The target is an 8-oxo-dGTP diphosphatase from an unclassified Bacteroidota organism: MGEPETFPVVSKRKPVPHRTVAVGLVRDAEGRYLIQRRPEDAMLGGLWEFPGGKVEPGESPGEACRRELAEELGIEVAVGDEIARVDHAYSHFTVTLHAFRCEHASGAPRHEADEPIRWVPASAFDDYAFPRANRKILDALAEAERQPGLF

The starting design is a 71-residue minibinder: SDEEFAEEVISWVLYTLGGVFSRRRLRSWASLIAKAMRDPRLREELYRVYDGAEDDEELYRKLSRFLDAIA

Predicted structure:
Amino acid sequence: MGEPETFPVVSKRKPVPHRTVAVGLVRDAEGRYLIQRRPEDAMLGGLWEFPGGKVEPGESPGEACRRELAEELGIEVAVGDEIARVDHAYSHFTVTLHAFRCEHASGAPRHEADEPIRWVPASAFDDYAFPRANRKILDALAEAERQPGLF
Amino acid sequence: SDEEFAEEVISWVLYTLGGVFSRRRLRSWASLIAKAMRDPRLREELYRVYDGAEDDEELYRKLSRFLDAIA
């Protein structure tokens, strides 16, 4: 006669690593936003994301945003307000995304031929697939742009 | 879902290895993950590799070995 399957009380799972990431909602003079395609195949639909990168020790998320855009895309931006802070938990790590409104100041974004970039108006974001954490950023941007009385 | 799983694995690669790997290597790994997701046998093994790892070092070692084998 076997005992029922009862999970033993085990020690807590090891803490998963945490990543802090800064992304830029980089806006051009025409009010379009810069998005970058992740290198994925057609089965996954080719996910897109806002450019950015990991926040390193000793820098603020805003500093990381500016640095990553310069290093990865070769662009200079004016980093403005943080419009979203999104926490997301994956099974093996957690991430906090800091999303900053940025104005494009100079430089043409560089990209590899198989890593497309696009300048798109916010009204076209529904035409693109984004990861779940990035979709939360899209929601925050849409809410910020619905402020009454702005022209 | 398989789409949510693939998103997570690729996000782990980008957020964990993005400052270490070249852009070309990140693309190669993302493509191999997508390839694995298209084949039911490889997909099942990728689930086992990812879900079975206890920390980033183990995941990196196992994922690297898995992706190298299907390259």

Helix 1 of the binder runs past target loop residues L47, Y90, S91 and P131, meets target R132, and reaches a strand surface carrying R19, V21 and F93. Helix 2 faces the target loop around P39 and an acidic patch of E72, D114 and E115. Helices 3 and 4 approach target H92, P17 and R19. All structures and changes in binding described here are computed predictions, not measurements.

## Variant 1: W12I

Predicted affinity is lower with W12I than for the starting design. The helix 1 tryptophan rests against target F93, and a smaller, branched isoleucine probably cannot replace that aromatic surface. The variant has no reliably predicted binding pose, so its contacts are unknown.

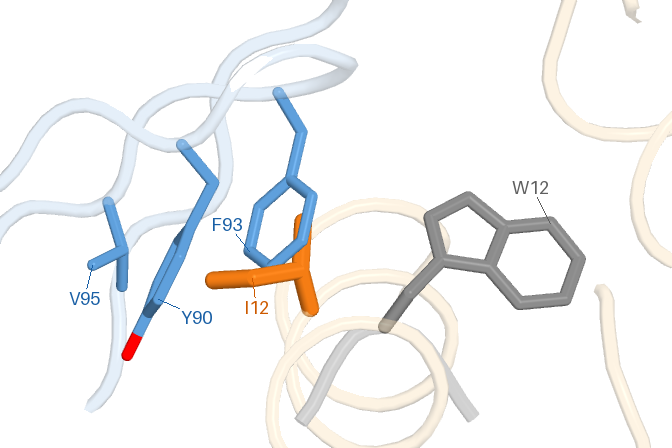
W12I laid onto the earlier design's pose, with the old side chain gray, the new one orange, and target Y90, F93 and V95 blue. Here and below, any dashes link polar atoms that lie close in one sampled model; the description keeps to bonds found in a majority of the models.

## Variant 2: E8D

E8D, also in helix 1, is expected to enhance affinity, and this variant becomes the current lead. Aspartate keeps the contacts with target Y90 and S91, including hydrogen bonds to the S91 side chain and backbone, but gives up the bond to the H92 backbone. A shorter, less flexible acid may fit this loop more easily, though the contacts alone do not explain the gain.

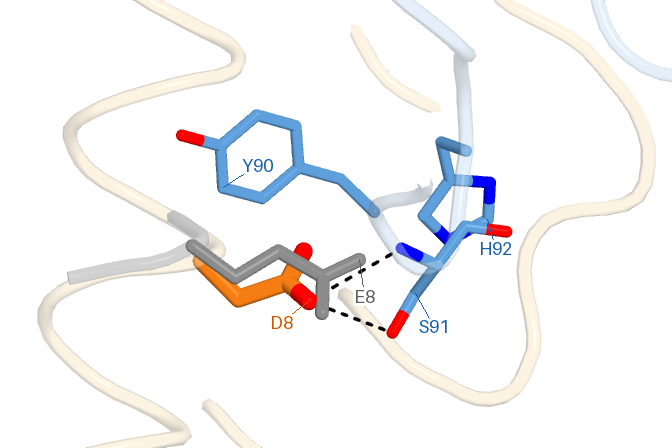
E8D beside target Y90, S91 and H92.

## Variant 3: R23E

Reversing a helix 2 charge with R23E lowers predicted affinity. Arginine forms salt bridges with target E72 and E115, whereas glutamate puts a negative charge beside them and is probably repelled, despite new contacts with target H111 and A113. Binder R27 also loses its salt bridge to target D114.

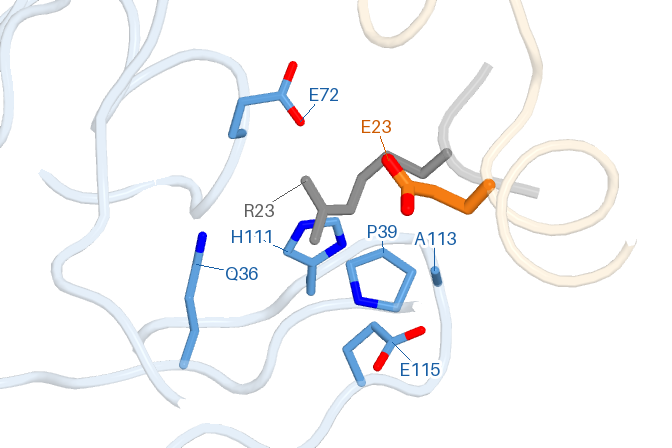
R23E with target E72, H111, A113 and E115.

## Variant 4: L14Y

L14Y is expected to reduce affinity. The helix 1 leucine sits against target R38 and P39, while tyrosine only grazes P39, and binder A30 loses its own contact with that proline. The larger ring seems to fit this loop less well.

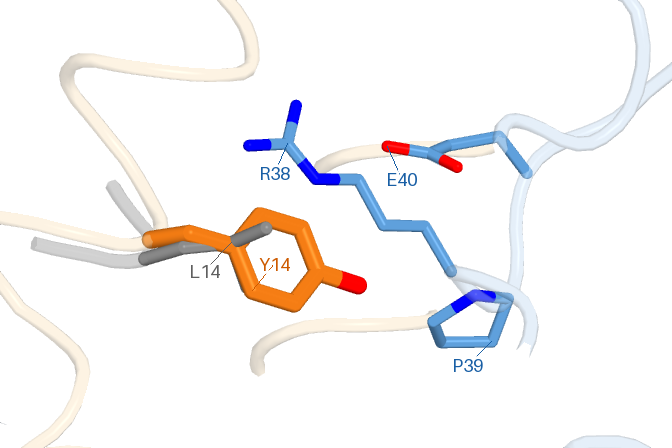
L14Y next to target R38, P39 and E40.

## Variant 5: A6E

With A6E in helix 1, predicted affinity is lower. Alanine lightly touches target M43 and L44, but glutamate finds no stable partner, perhaps because these nonpolar neighbors offer little to a charge. In helix 2, binder A34 gains contact with target A42, while binder R27 and A30 lose packing against target D114 and P39, respectively.

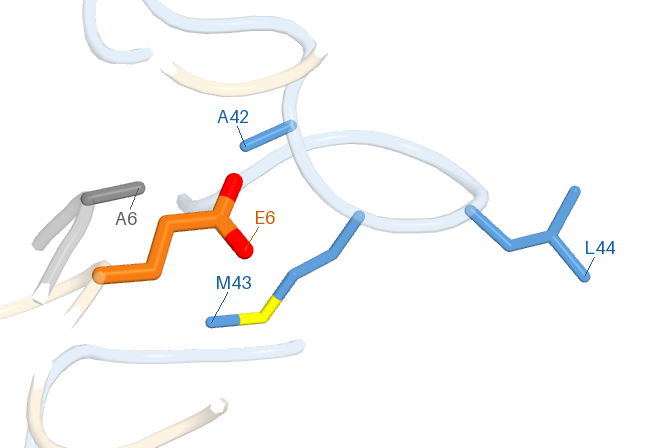
A6E near target A42, M43 and L44.

## Variant 6: Y50V

Predicted affinity is much lower for Y50V. This helix 3 tyrosine lies against target H92 and hydrogen-bonds to it through the binder backbone. The valine variant cannot be placed with confidence, but a plausible reading is that the ring supports this contact in a way a short side chain cannot.

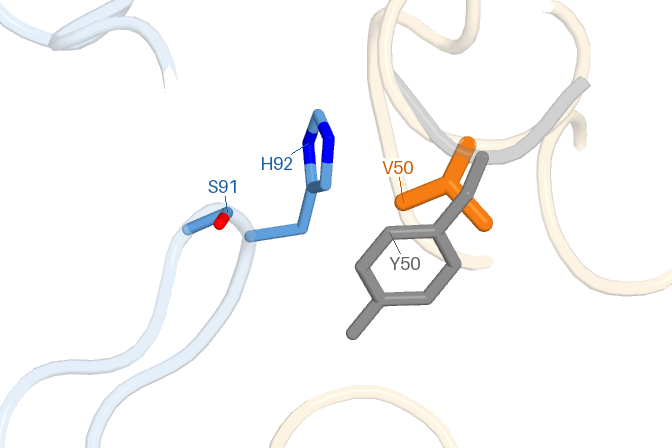
Y50V with target S91 and H92.

## Variant 7: Y15W

Enlarging a helix 1 ring with Y15W is expected to reduce affinity. Tyrosine contacts target V21, Y90, F93 and L97, of which tryptophan retains only V21 and F93. Binder E7, R27 and A30 also lose some packing, suggesting that the extra bulk disturbs how the binder sits.

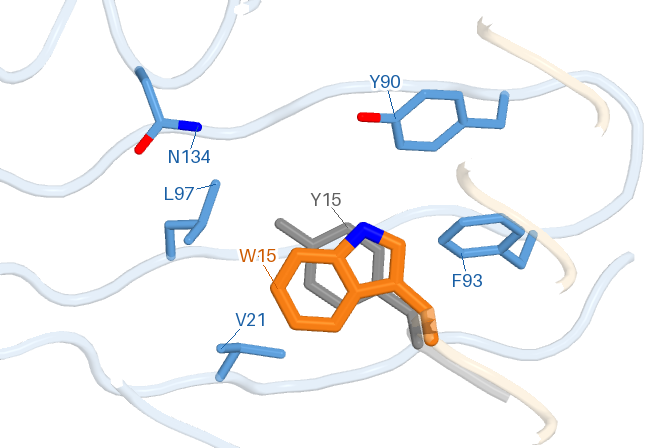
Y15W among target V21, Y90, F93 and L97.

## Variant 8: D8M

D8M gives a far lower predicted affinity than the current lead. Methionine has no carboxylate to accept the hydrogen bonds that aspartate receives from target S91. That is the likely cost, although there is no dependable pose to confirm it.

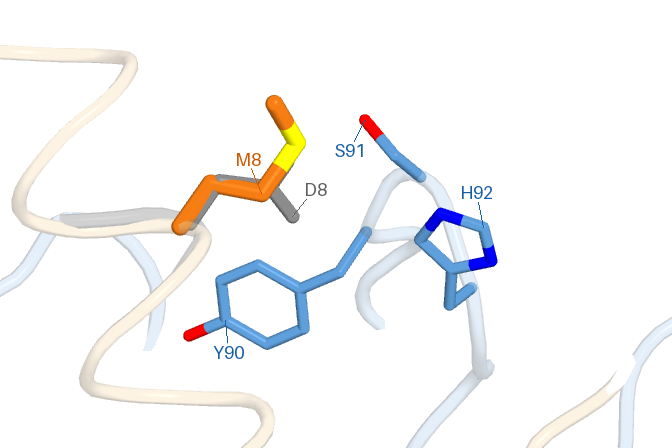
D8M laid onto the earlier design's pose, beside target Y90, S91 and H92.

## Variant 9: L14F

Predicted affinity is lower with L14F. Leucine's contacts with target R38 and P39 give way to a glancing touch on target E49, and binder A30 again loses target P39. Since phenylalanine fares like tyrosine, the trouble is probably the ring's size and shape rather than the hydroxyl.

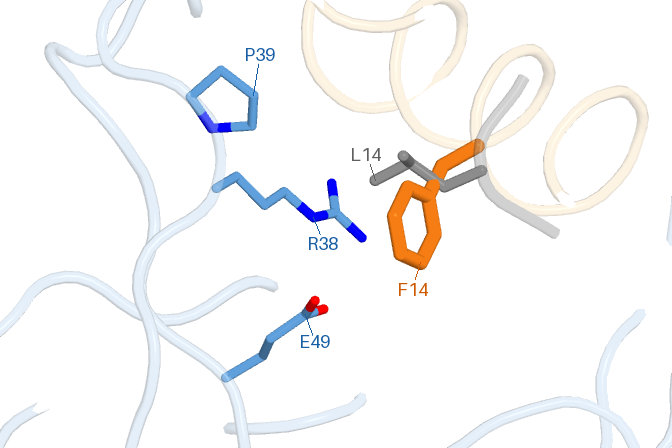
L14F with target R38, P39 and E49.

## Variant 10: D56E

D56E in helix 4 raises predicted affinity and joins E8D in the current lead. Glutamate keeps the salt bridge to target R19 and adds contact with target P17, although binder A30 loses target P39. The extra methylene plausibly lets the acid reach the arginine while resting against P17.

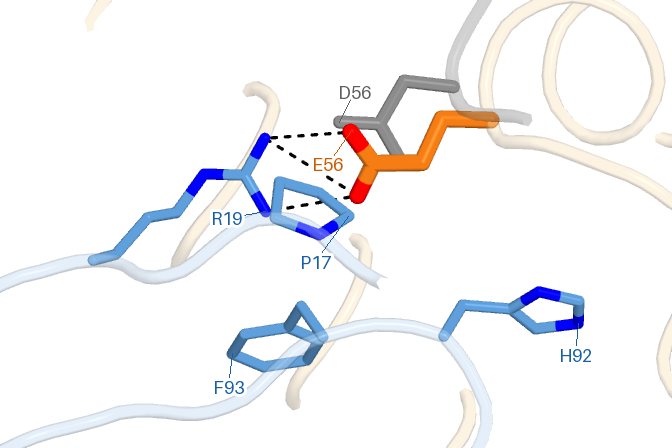
D56E near target P17 and R19.

## Variant 11: E56K

E56K is expected to reduce affinity sharply. It replaces the acid paired with target R19 by a positive side chain, so repulsion is a reasonable explanation. The modelled complex is too uncertain to show where lysine goes.

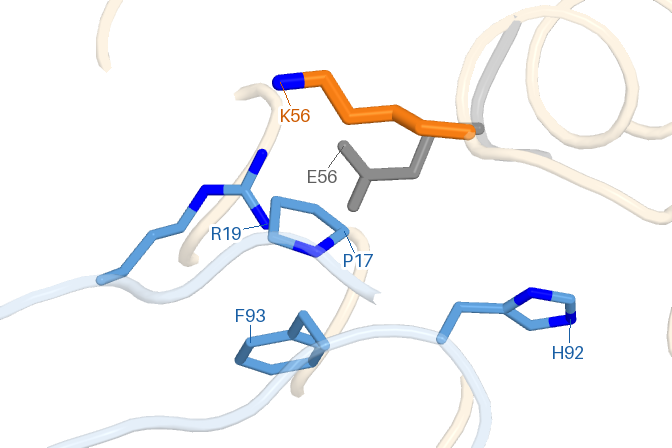
E56K superimposed on the earlier design's pose, with target P17 and R19.

## Variant 12: Y15Q

With Y15Q, predicted affinity is much lower. In the current lead, tyrosine nestles against target V21, Y90 and F93. No trustworthy pose emerges for glutamine, but a flexible polar amide is probably a poor substitute for a ring on this largely hydrophobic patch.

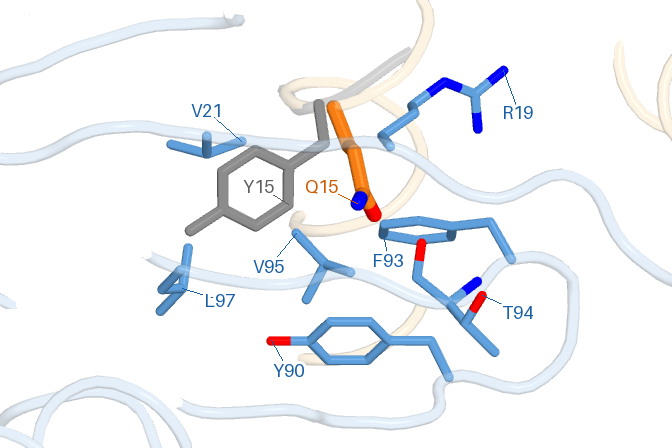
Y15Q laid onto the earlier design's pose, among target V21, Y90 and F93.

## Variant 13: G18R

Predicted affinity is higher with G18R, which is carried forward alongside E8D and D56E. Glycine, in the loop after helix 1, has no consistent contact with the target, whereas arginine reaches target E49 and forms a salt bridge. The new pairing apparently outweighs the loss of a hydrogen bond between binder T16 and target R19.

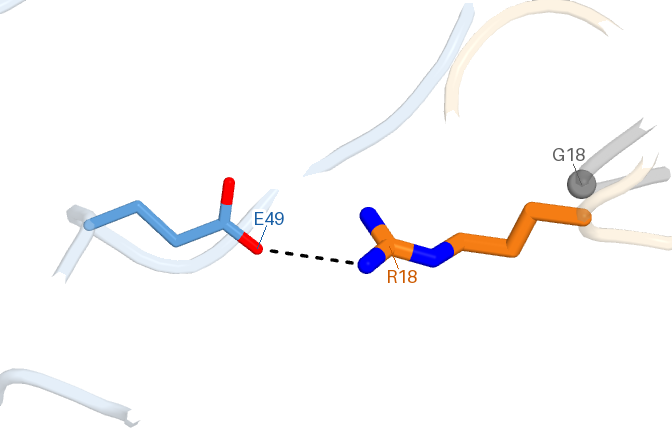
G18R and target E49.

## Variant 14: A34S

A34S leaves predicted affinity essentially unchanged and is not kept. The helix 2 alanine only brushes target D41 and A42. Serine contacts A42 and hydrogen-bonds to its backbone, and binder M37 gains contact with target M43. These additions bring no clear benefit, possibly because the new bond merely replaces one to water.

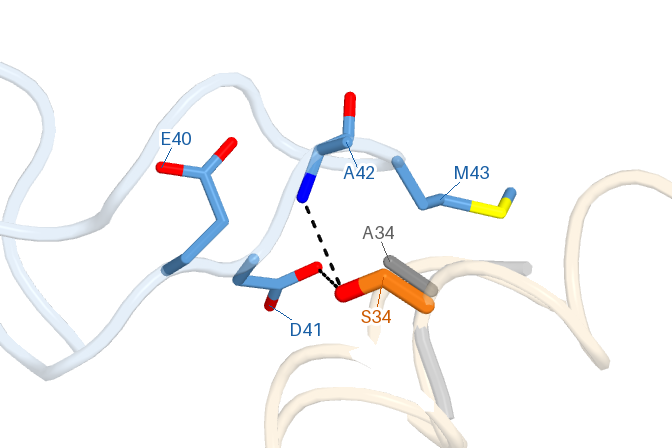
A34S beside target D41, A42 and M43.

## Variant 15: R27M

R27M in helix 2 is expected to reduce affinity. Arginine lies along target D114 and E115 and forms salt bridges with them, while methionine settles against target P39 instead. That nonpolar contact seems insufficient to replace the charge pairing.

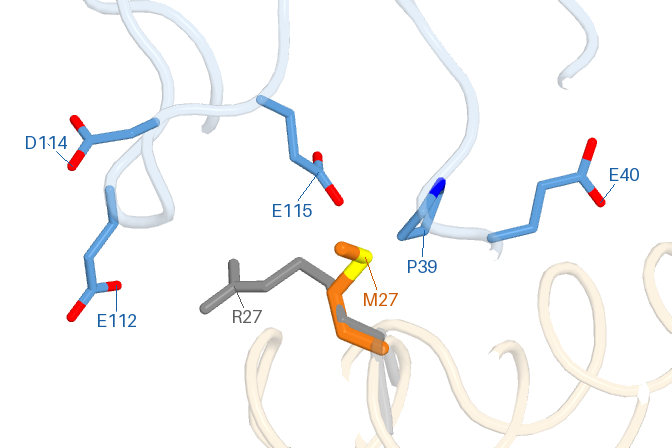
R27M with target P39, D114 and E115.

## Variant 16: Y15T

Predicted affinity falls steeply with Y15T. Threonine touches target R19 and F93 but loses V21, and the backbone hydrogen bond at this position moves from target R19 to K54. Binder T16 regains its bond to target R19, yet this apparently cannot compensate for the missing ring.

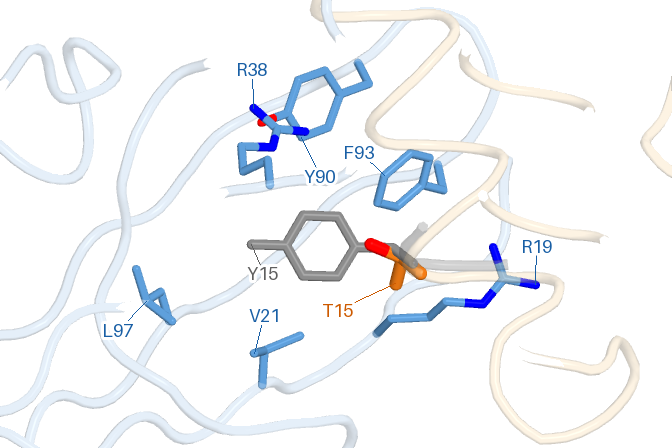
Y15T among target R19, V21 and F93.

## Variant 17: L26I

Predicted affinity is about the same with L26I, so the current lead keeps leucine. Either isomer only skims target P39 from helix 2, consistent with a peripheral position. Binder T16 gains a hydrogen bond to target R19 and binder M37 a contact with target M43, without evident benefit.

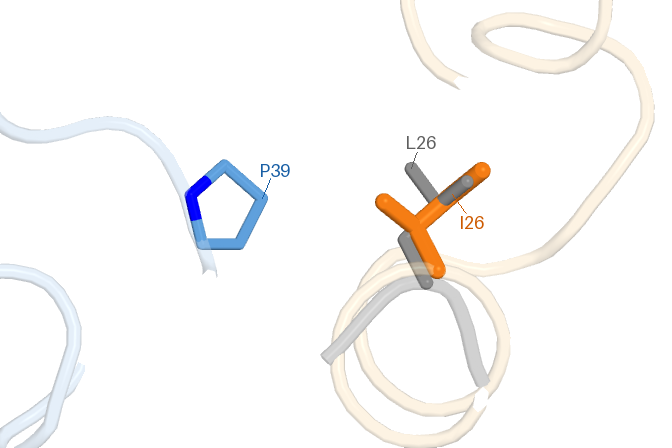
L26I near target P39.

## Variant 18: E7I

E7I is expected to reduce affinity greatly. The helix 1 glutamate contacts target L47 and P131, forms a salt bridge with target R132 and accepts a hydrogen bond from its backbone. Isoleucine keeps only the L47 contact, which suggests that the carboxylate anchors this end of the helix.

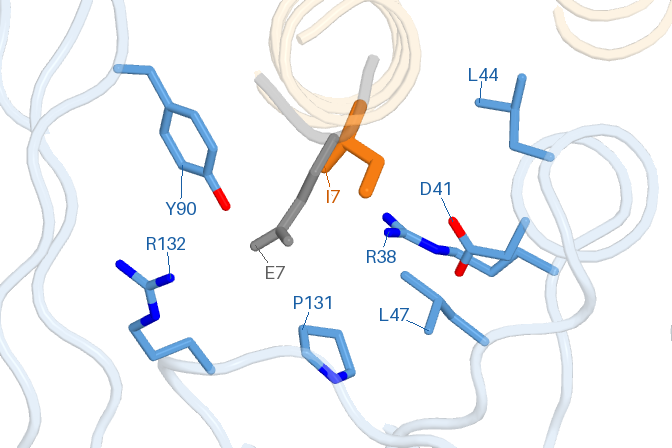
E7I with target L47, P131 and R132.

## Variant 19: E56D

Restoring the original residue with E56D makes predicted affinity much lower. Glutamate's salt bridge to target R19 disappears, and aspartate only grazes target P17 and H92, while binder A6 gains contact with target L44. Aspartate does reach R19 in earlier designs, so its shorter length may matter more once G18R is present.

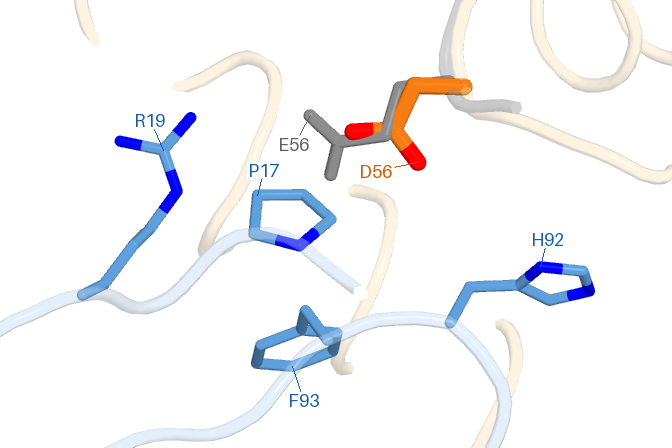
E56D near target P17, R19 and H92.

## What this target wants from a binder

The best design overall combines E8D, G18R and D56E, with a confidently modelled interface and much higher predicted affinity than the starting design: SDEEFAEDVISWVLYTLRGVFSRRRLRSWASLIAKAMRDPRLREELYRVYDGAEDEEELYRKLSRFLDAIA

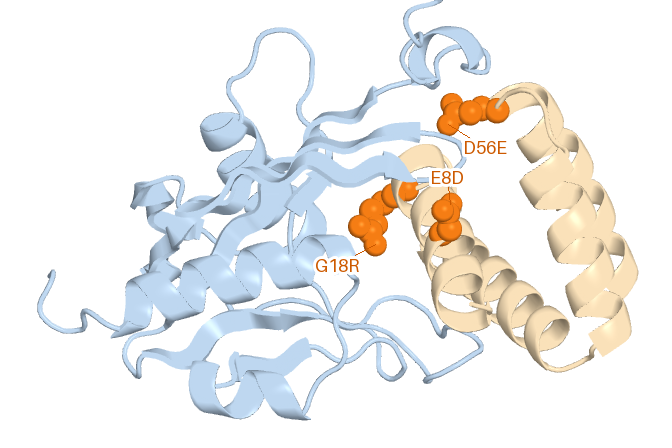
The final complex, with the target pale blue, the binder pale orange, and the side chains from E8D, G18R and D56E as orange spheres.

The predictions favor charges matched to each part of the site. Acids suit binder position 7 at target R132, position 8 at target S91 and position 56 at target R19. Length matters too, with aspartate preferred at 8 and glutamate at 56. Arginines suit binder positions 18, 23 and 27, facing target E49, E72 and the D114/E115 pair, respectively.

For packing, the favored binder residues are W12 against target F93, Y15 against target V21 and F93, Y50 against target H92, and L14 against target R38 and P39. The conservative mutations tried at binder positions 26 and 34 make little predicted difference.

The predictions argue against reversing the charge at binder position 23 or 56, using nonpolar replacements at 7, 8 or 27, and adding an acid at 6. They also disfavor aromatic rings at 14, small branched side chains at 12 or 50, and either a larger ring or a nonaromatic polar side chain at 15.